Engineer: The target is a DUF3386 domain-containing protein from Cyanophyceae: MAAQQAPARELFKEAFENRYTWDKDFPGYRAEITYFPKEGDSSLSFSGVVSIDRNMKIDVAGVEDEEIRQKIREQMWEVMVHRVRHSFDEEHGGHTFAYGEPQNSDITEVLVSGLSSTDRYWVQGKHIQMVHRHLANRTITVSVQEFYDTGEGYLPTHYTAEYCSPGTGEKTQAKMIYEDRYQKIGRYWILVERRIWEEQDGQKSSSPQLFLFSNIRFFE

The starting minibinder is: GRFPFNPNNPGFQRALRRFAREEGDDADDLLAKFLRVQPAAAETDDDEFFPVVSEDVFERYMLALFLS

The two are predicted to dock like this:
């Protein structure tokens, strides 16, 4: 009996649709934020209030330092763009799909080609475990080491980002390492902790940046 | 300079076209992706709805969006 193999498109689509996203009725939320540029240095912290409303408008209040306020807003934006739900066809309807090079038994490489470039993805079960984007000025590789399956989709909880020159392949900045903790509040999973390390030459920074979110309340 | 992060703002539009050109992408596709995560932006051109950003910040926002 011949083994069946799903088409590359359908394999990728299943993993894409298995990501945890907020539904169309997401009301938005407000949270208190405490940001430590260096965890363990309690003498340097910033506190305020963040929100994402039902129209995905982000606000950061109570932080007077503009640079710090911008760092916090960027994390809220990053969370939001990954949690807004949209269909596979909206994102990938104009793309073509093929299997890439053979990997180990647990990982299938899928090549996704758009107008000007081909991106590489690794699919592990129903998880997107790696994405390599080939842009004109940089390549970006995001690799996920740990996932949390919520029962309504998965969240990456430990992942890295590497940035390289497309011509030489040389690193153009430190590798970024992320550890996220989510908490189910009401019917939605919300980011409550994010730690970010930089790694240079195999050495993580001694202390990460730390973003803590508390007192989370949904808008009506 | 600095401009509202509003797709109807000329500064945003110039920054978007520059980003798309420099990264080898289609500005219309990037705009469509932006509107999928900012649906209210298609219904308002009120700059006060949007944060004011520098071009460096704009680029970081677009990279996060592009990776989503």
């Amino acid at each position: 009996m011949a083994a069946q193999q799903a088409p590359a498109r359908e394999l990728f689509k299943e993993a894409f649709e298995n990501r945890y996203t907020w539904d169309k009725d997401f009301p938005g939320y407000r949270a208190e934020i405490t940001y430590f540029p260096k965890e363990g240095d309690s003498s340097l912290s910033f506190s305020g209030v963040v929100s994402i409303d039902r129209n995905m408008k982000i606000d950061v209040a109570g932080v007077e330092d503009e640079e710090i306020r911008q760092k916090i807003r960027e994390q809220m934006w990053e969370v939001m763009v990954h949690r807004v739900r949209h269909s596979f066809d909206e994102e990938h309807g104009g793309h073509t799909f093929a299997y890439g090079e053979p990997q180990n038994s647990d990982i299938t490489e899928v090549l996704v080609s758009g107008l000007s470039s081909t991106d590489r993805y690794w699919v592990q079960g129903k998880h997107i475990q790696m994405v390599h984007r080939h842009l004109a000025n940089r390549t970006i590789t995001v690799s996920v080491q740990e996932f949390y399956d919520t029962g309504e989709g998965y969240l990456p909880t430990h992942y890295t980002a590497e940035y390289c020159s497309p011509g030489t392949g040389e690193k153009t900045q430190a590798k970024m390492i992320y550890e996220d903790r989510y908490q189910k509040i009401g019917r939605y999973w919300i980011l409550v902790e994010r730690r970010i390390w930089e790694e240079q030459d195999g050495q993580k920074s001694s202390s990460p940046q730390l973003f803590l979110f508390s007192n989370i309340r949904f808008f009506e | 300079g600095r401009f509202p992060f509003n797709p109807n703002n000329p500064g945003f539009q110039r920054a978007l076209r520059r980003f798309a050109r420099e990264e080898g992408d289609d500005a219309d596709d990037l705009l469509a992706k932006f509107l999928r995560v900012q649906p209210a932006a298609a219904e308002t051109d009120d700059d006060e709805f949007f944060p004011v950003v520098s071009e460096d910040v704009f680029e970081r926002y677009m990279l996060a969006l592009f990776l989503s």

Analyst: Every structure and outcome here is a computed prediction, not a laboratory measurement.

Engineer: Is E48W/L63D a favourable change for binding?

Analyst: No, it is predicted to be strongly unfavourable. Binder loop residue Glu48 has no steady partner, while Leu63 in helix 4 rests against target Arg138. Aspartate might seem a match for arginine, but the mutant cannot be placed reliably, and neither swap can be blamed alone.

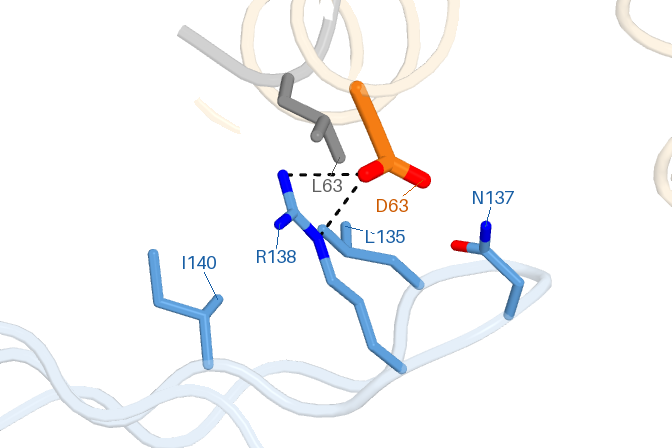
L63D near target Leu135, Asn137, Arg138 and Ile140, with the old side chain gray, the new one orange and target residues blue. In every panel, a dashed line is a polar contact in that particular model; the text counts only contacts that most of the models share.

Engineer: How would you classify the effect of F5E/D25Y on affinity?

Analyst: Highly detrimental, as modelled, with no dependable pose. Both are binder loop positions: Phe5 lies against target Trp77, and Asp25 only grazes target Ser116. Replacing an aromatic neighbour of tryptophan with a charge may be the costlier swap.

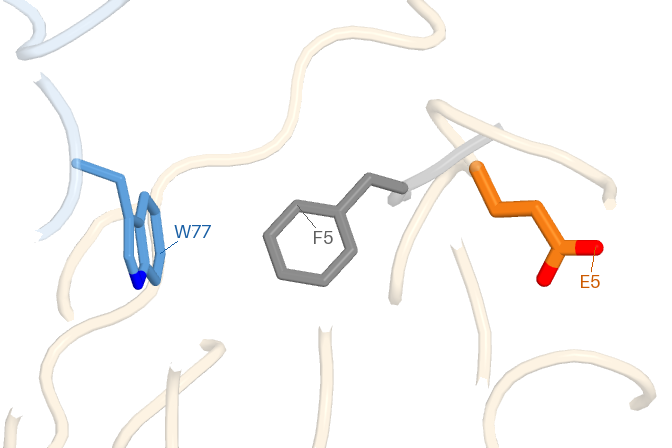
F5E laid onto the parent's pose, beside target Trp77.

Engineer: With E23D/A40R, is binding tightened or loosened?

Analyst: Greatly loosened, by the look of the prediction. Binder Glu23 in helix 1 touches target Leu135, hydrogen-bonds backbone to backbone with Ala136 and forms a salt bridge with Arg138. Binder Ala40 in helix 3 meets target Asn55. Aspartate may cover the leucine poorly, or arginine may crowd the asparagine, but no reliable pose settles it.

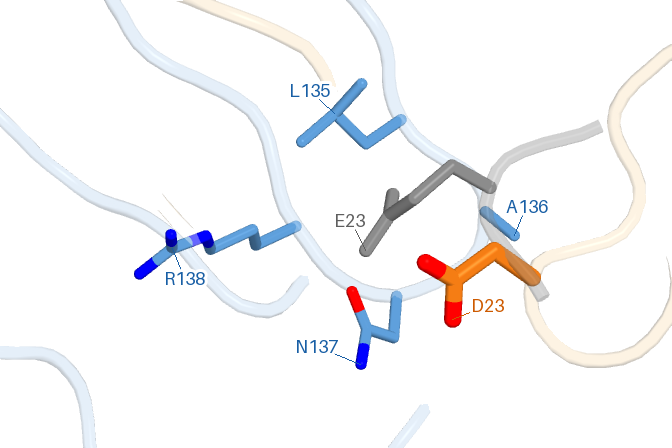
E23D beside target Leu135, Ala136, Asn137 and Arg138.

Engineer: Would L65F be a step backward?

Analyst: Yes, predicted binding worsens sharply. Binder Leu65 in helix 4 sits against target Val81, and this swap alone leaves the docking uncertain. Both side chains are hydrophobic, so the ring's size or shape probably fits badly.

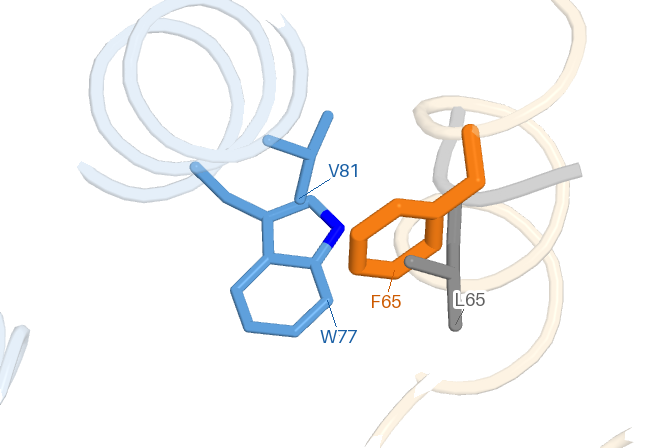
L65F laid onto the parent's pose, near target Trp77 and Val81.

Engineer: Does Y61I/L67V favour binding?

Analyst: No, the prediction is very unfavourable and gives no trustworthy pose. In helix 4, binder Tyr61 hydrogen-bonds to target Gln70 and lies across Arg73, Glu74 and Trp77, its backbone also bonding to that tryptophan. Binder Leu67 contacts target Arg133 and Ile140. Both replacements are smaller and beta-branched, which could cost reach and helix stability.

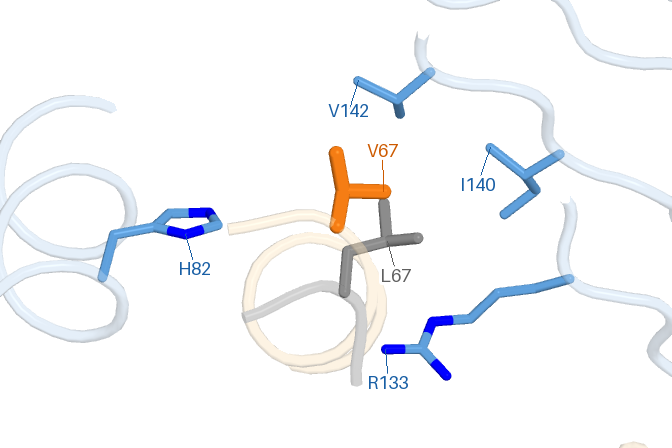
L67V laid onto the parent's pose, among target His82, Arg133, Ile140 and Val142.

Engineer: Is F34I/L63W enhancing, neutral or detrimental?

Analyst: Severely detrimental to computed affinity. Binder Phe34 in helix 2 leans on target Trp77, and binder Leu63 on target Arg138. Losing one ring or adding the other could be responsible, but the mutant's placement is too uncertain to tell.

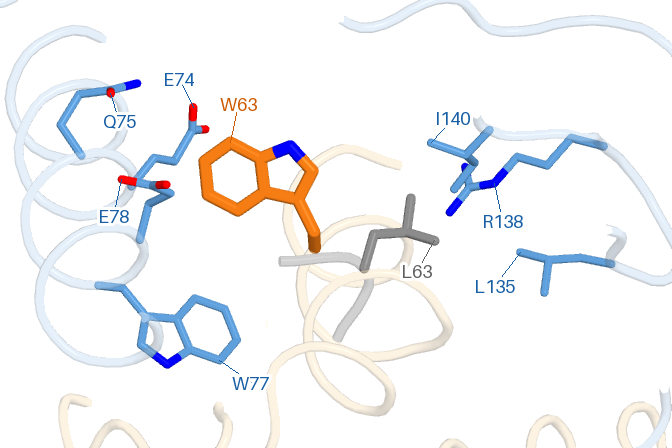
L63W with target residues including Trp77, Glu78, Leu135, Arg138 and Ile140.

Engineer: Does L67A tighten or loosen binding?

Analyst: It is expected to loosen it greatly, and no convincing pose remains. Alanine suits helices, so the likelier cause is that its methyl group cannot replace leucine's packing against target Arg133 and Ile140.

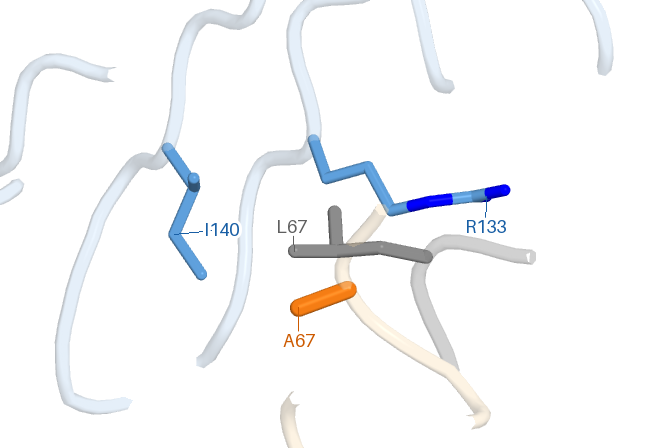
L67A laid onto the parent's pose, beside target Arg133 and Ile140.

Engineer: Would R36A set the binder back?

Analyst: Yes, modelled binding is far worse, with no settled pose. Binder Arg36 in helix 2 lies along target His86 and Glu90 and forms a salt bridge with Glu91. Alanine lacks both the length and the charge that this acidic patch appears to want.

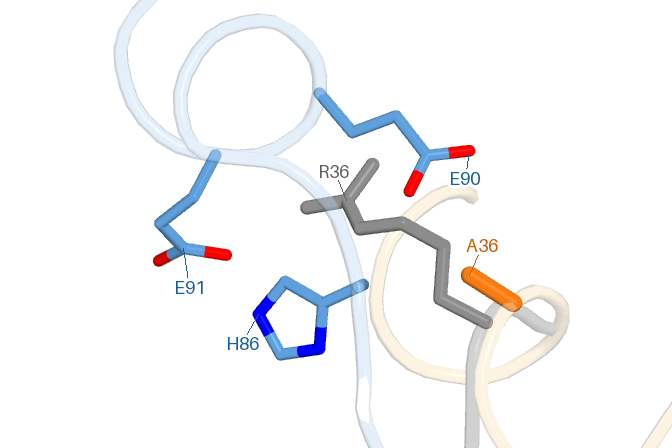
R36A laid onto the parent's pose, near target His86, Glu90 and Glu91.

Engineer: Is F5W/K33H favourable?

Analyst: No, it is predicted to be highly unfavourable, and its contacts are unresolved. Binder Lys33 in helix 2 pairs with target Glu91, a salt bridge that shorter, mostly neutral histidine is unlikely to keep. Tryptophan may also fit against target Trp77 less well than binder Phe5 does.

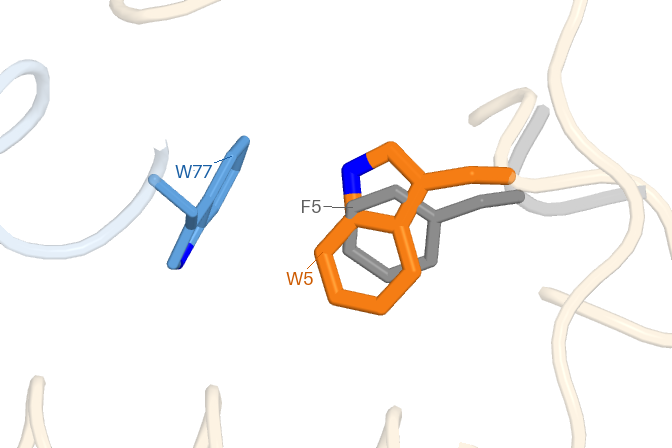
F5W laid onto the parent's pose, next to target Trp77.

Engineer: How does L63Y rate for affinity?

Analyst: Strongly detrimental in the prediction, without a dependable pose. This isolates the position facing target Arg138. The mutants carrying aspartate or tryptophan here also fare badly, consistent with a preference for a medium-sized aliphatic side chain.

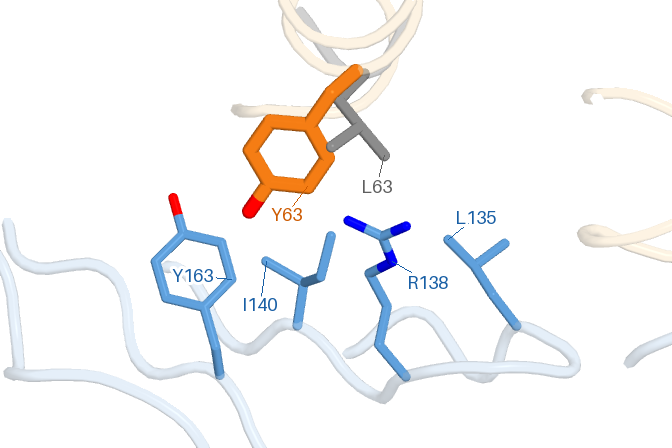
L63Y laid onto the parent's pose, among target Leu135, Arg138, Ile140 and Tyr163.

Engineer: With A64V, is binding tighter or looser?

Analyst: Much looser, as computed. Binder Ala64 in helix 4 only brushes target Trp77, Glu78, Val81 and His82, yet the valine mutant has no reliable placement. There may be little spare room, or branching may strain the helix.

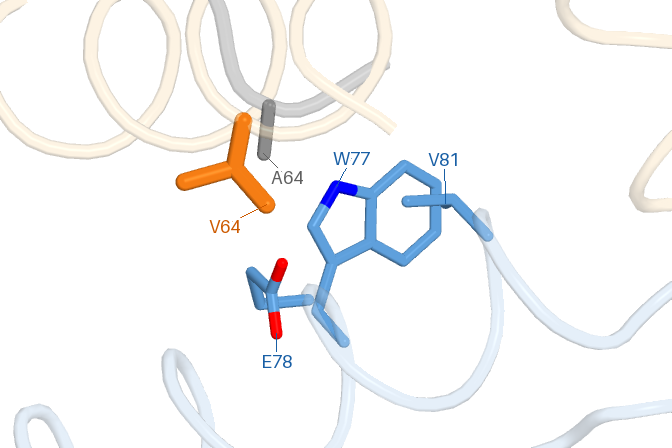
A64V laid onto the parent's pose, near target Trp77, Glu78 and Val81.

Engineer: Is F49L/V57Y a step backward?

Analyst: Yes, a large one for predicted binding. Binder loop residue Phe49 skims target Lys57, while the binder's Val57 in helix 4 rests on target Gln70. Tyrosine could be too bulky there, though two swaps and an uncertain pose leave that open.

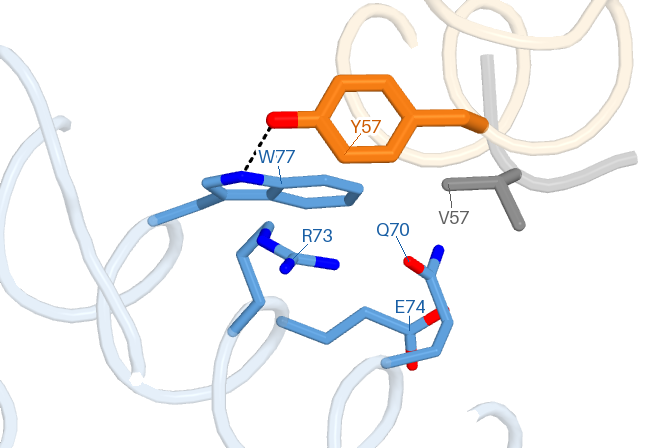
V57Y with target Gln70, Arg73, Glu74 and Trp77.

Engineer: Would R36Y/L67N be a favourable change?

Analyst: No, it is modelled as very unfavourable, with no clear pose. Tyrosine removes the charge facing target Glu91, and asparagine puts a polar group where leucine meets target Ile140. Either could hurt. The starting design is still the parent.

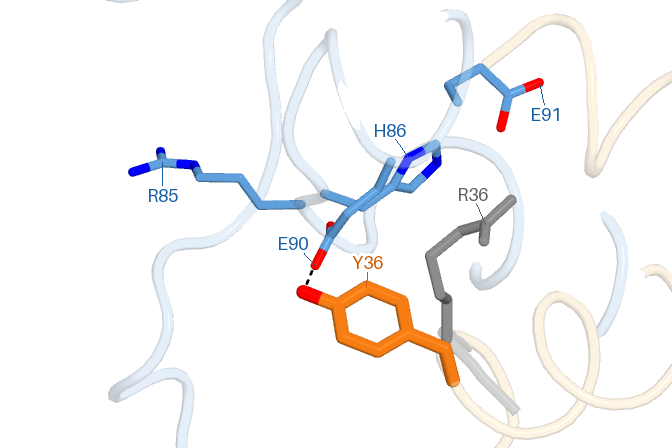
R36Y near target Arg85, His86, Glu90 and Glu91.

Engineer: How would you classify F66L?

Analyst: Enhancing for predicted affinity, so this mutant becomes the parent. Binder Phe66 in helix 4 lies against target Arg133 and Leu135, with a backbone hydrogen bond to Arg133. Leucine keeps that bond and the Leu135 contact but gives up packing on the arginine. Binder Glu23 also gains a hydrogen bond to the backbone of target Asn137. Perhaps the smaller side chain lets this region seat better.

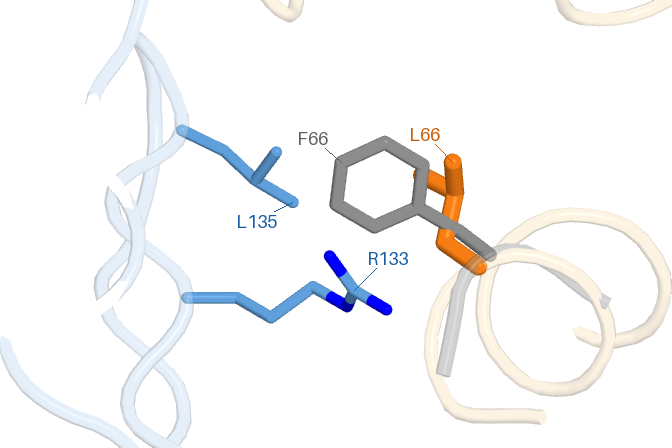
F66L beside target Arg133 and Leu135.

Engineer: Does R36N/V57N tighten or loosen binding?

Analyst: It loosens it, going by the prediction, so the parent stays. Binder Asn36 hydrogen-bonds to target Glu90 but lacks arginine's salt bridge to Glu91, and binder Asn57 loses valine's contact with target Gln70. The pose shifts too, rearranging binder Glu23's hydrogen bonds around target Ala136 and Asn137. The new contacts apparently do not repay the losses.

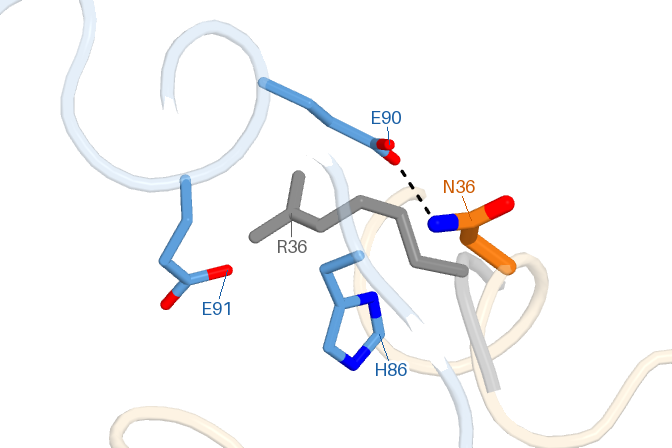
R36N with target His86, Glu90 and Glu91.

Engineer: Would E23L/F49D be a step backward?

Analyst: No, a step forward in modelled binding, and both swaps join F66L in the parent. Binder Leu23 keeps the contact with target Leu135 and the backbone bond to Ala136, but loses Asn137 and the Arg138 salt bridge. Binder Asp49, like phenylalanine, hardly reaches target Lys57. Elsewhere, binder Glu59 and Leu63 let go of target Arg138, and binder Tyr61 adds packing on target Gln70. Leucine may suit its hydrophobic neighbour, or aspartate the nearby lysine, but the contacts do not clearly explain the gain.

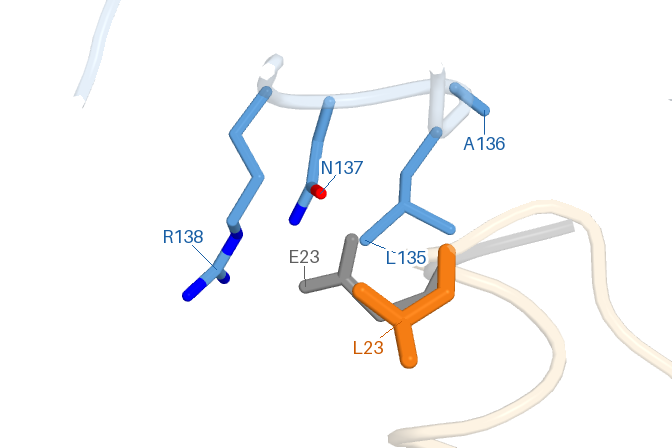
E23L beside target Leu135, Ala136, Asn137 and Arg138.

Engineer: Is R2E/R36V favourable for binding?

Analyst: No, it is predicted to be strongly unfavourable and is not kept. Binder Arg2 in strand 1 forms a salt bridge with target Glu66, whereas glutamate finds no steady partner. Binder Val36 still touches target His86 but loses Glu90 and Glu91. Both swaps remove a positive charge facing an acid, which probably explains the drop.

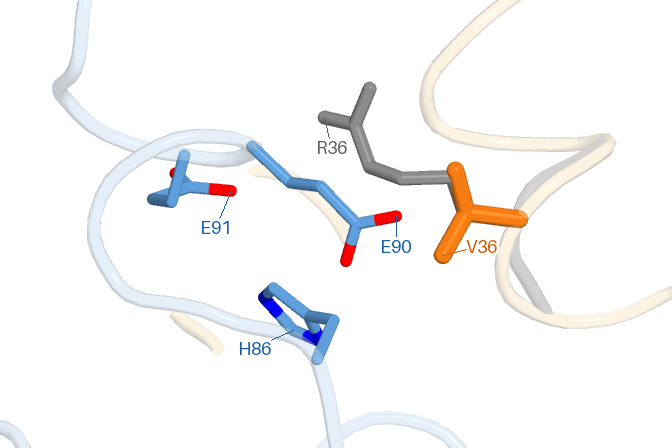
R36V near target His86, Glu90 and Glu91.

Engineer: Which design ranks best overall?

Analyst: E23L/F49D/F66L, with a confidently predicted interface that ranks far above the start: GRFPFNPNNPGFQRALRRFARELGDDADDLLAKFLRVQPAAAETDDDEDFPVVSEDVFERYMLALLLS

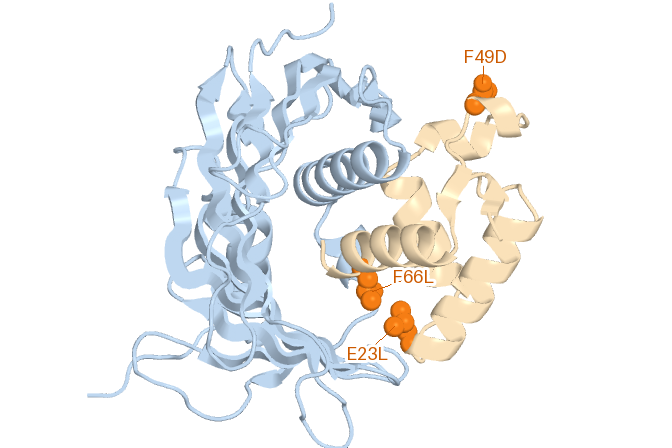
The whole final complex, with the target pale blue, the binder pale orange and side chains that differ from the start as orange spheres.

Engineer: What does this target want from a binder?

Analyst: The predictions favour hydrophobic cover over target Trp77 and Val81, supplied by binder Phe5, Phe34, Val37, Tyr61 and Leu65. Around it they favour long, positive side chains: binder Arg36 and Lys33 facing target Glu91, and binder Arg2 facing target Glu66, with the evidence clearest for Arg36. Near target Leu135 and Ile140, they favour leucines at binder positions 63, 66 and 67. Binder Leu23 and Asp49 are supported only as a pair.

They argue against aromatic rings at binder positions 63, 65 and 66, valine at 64, trimming Leu67, and replacing Arg36 with an uncharged residue.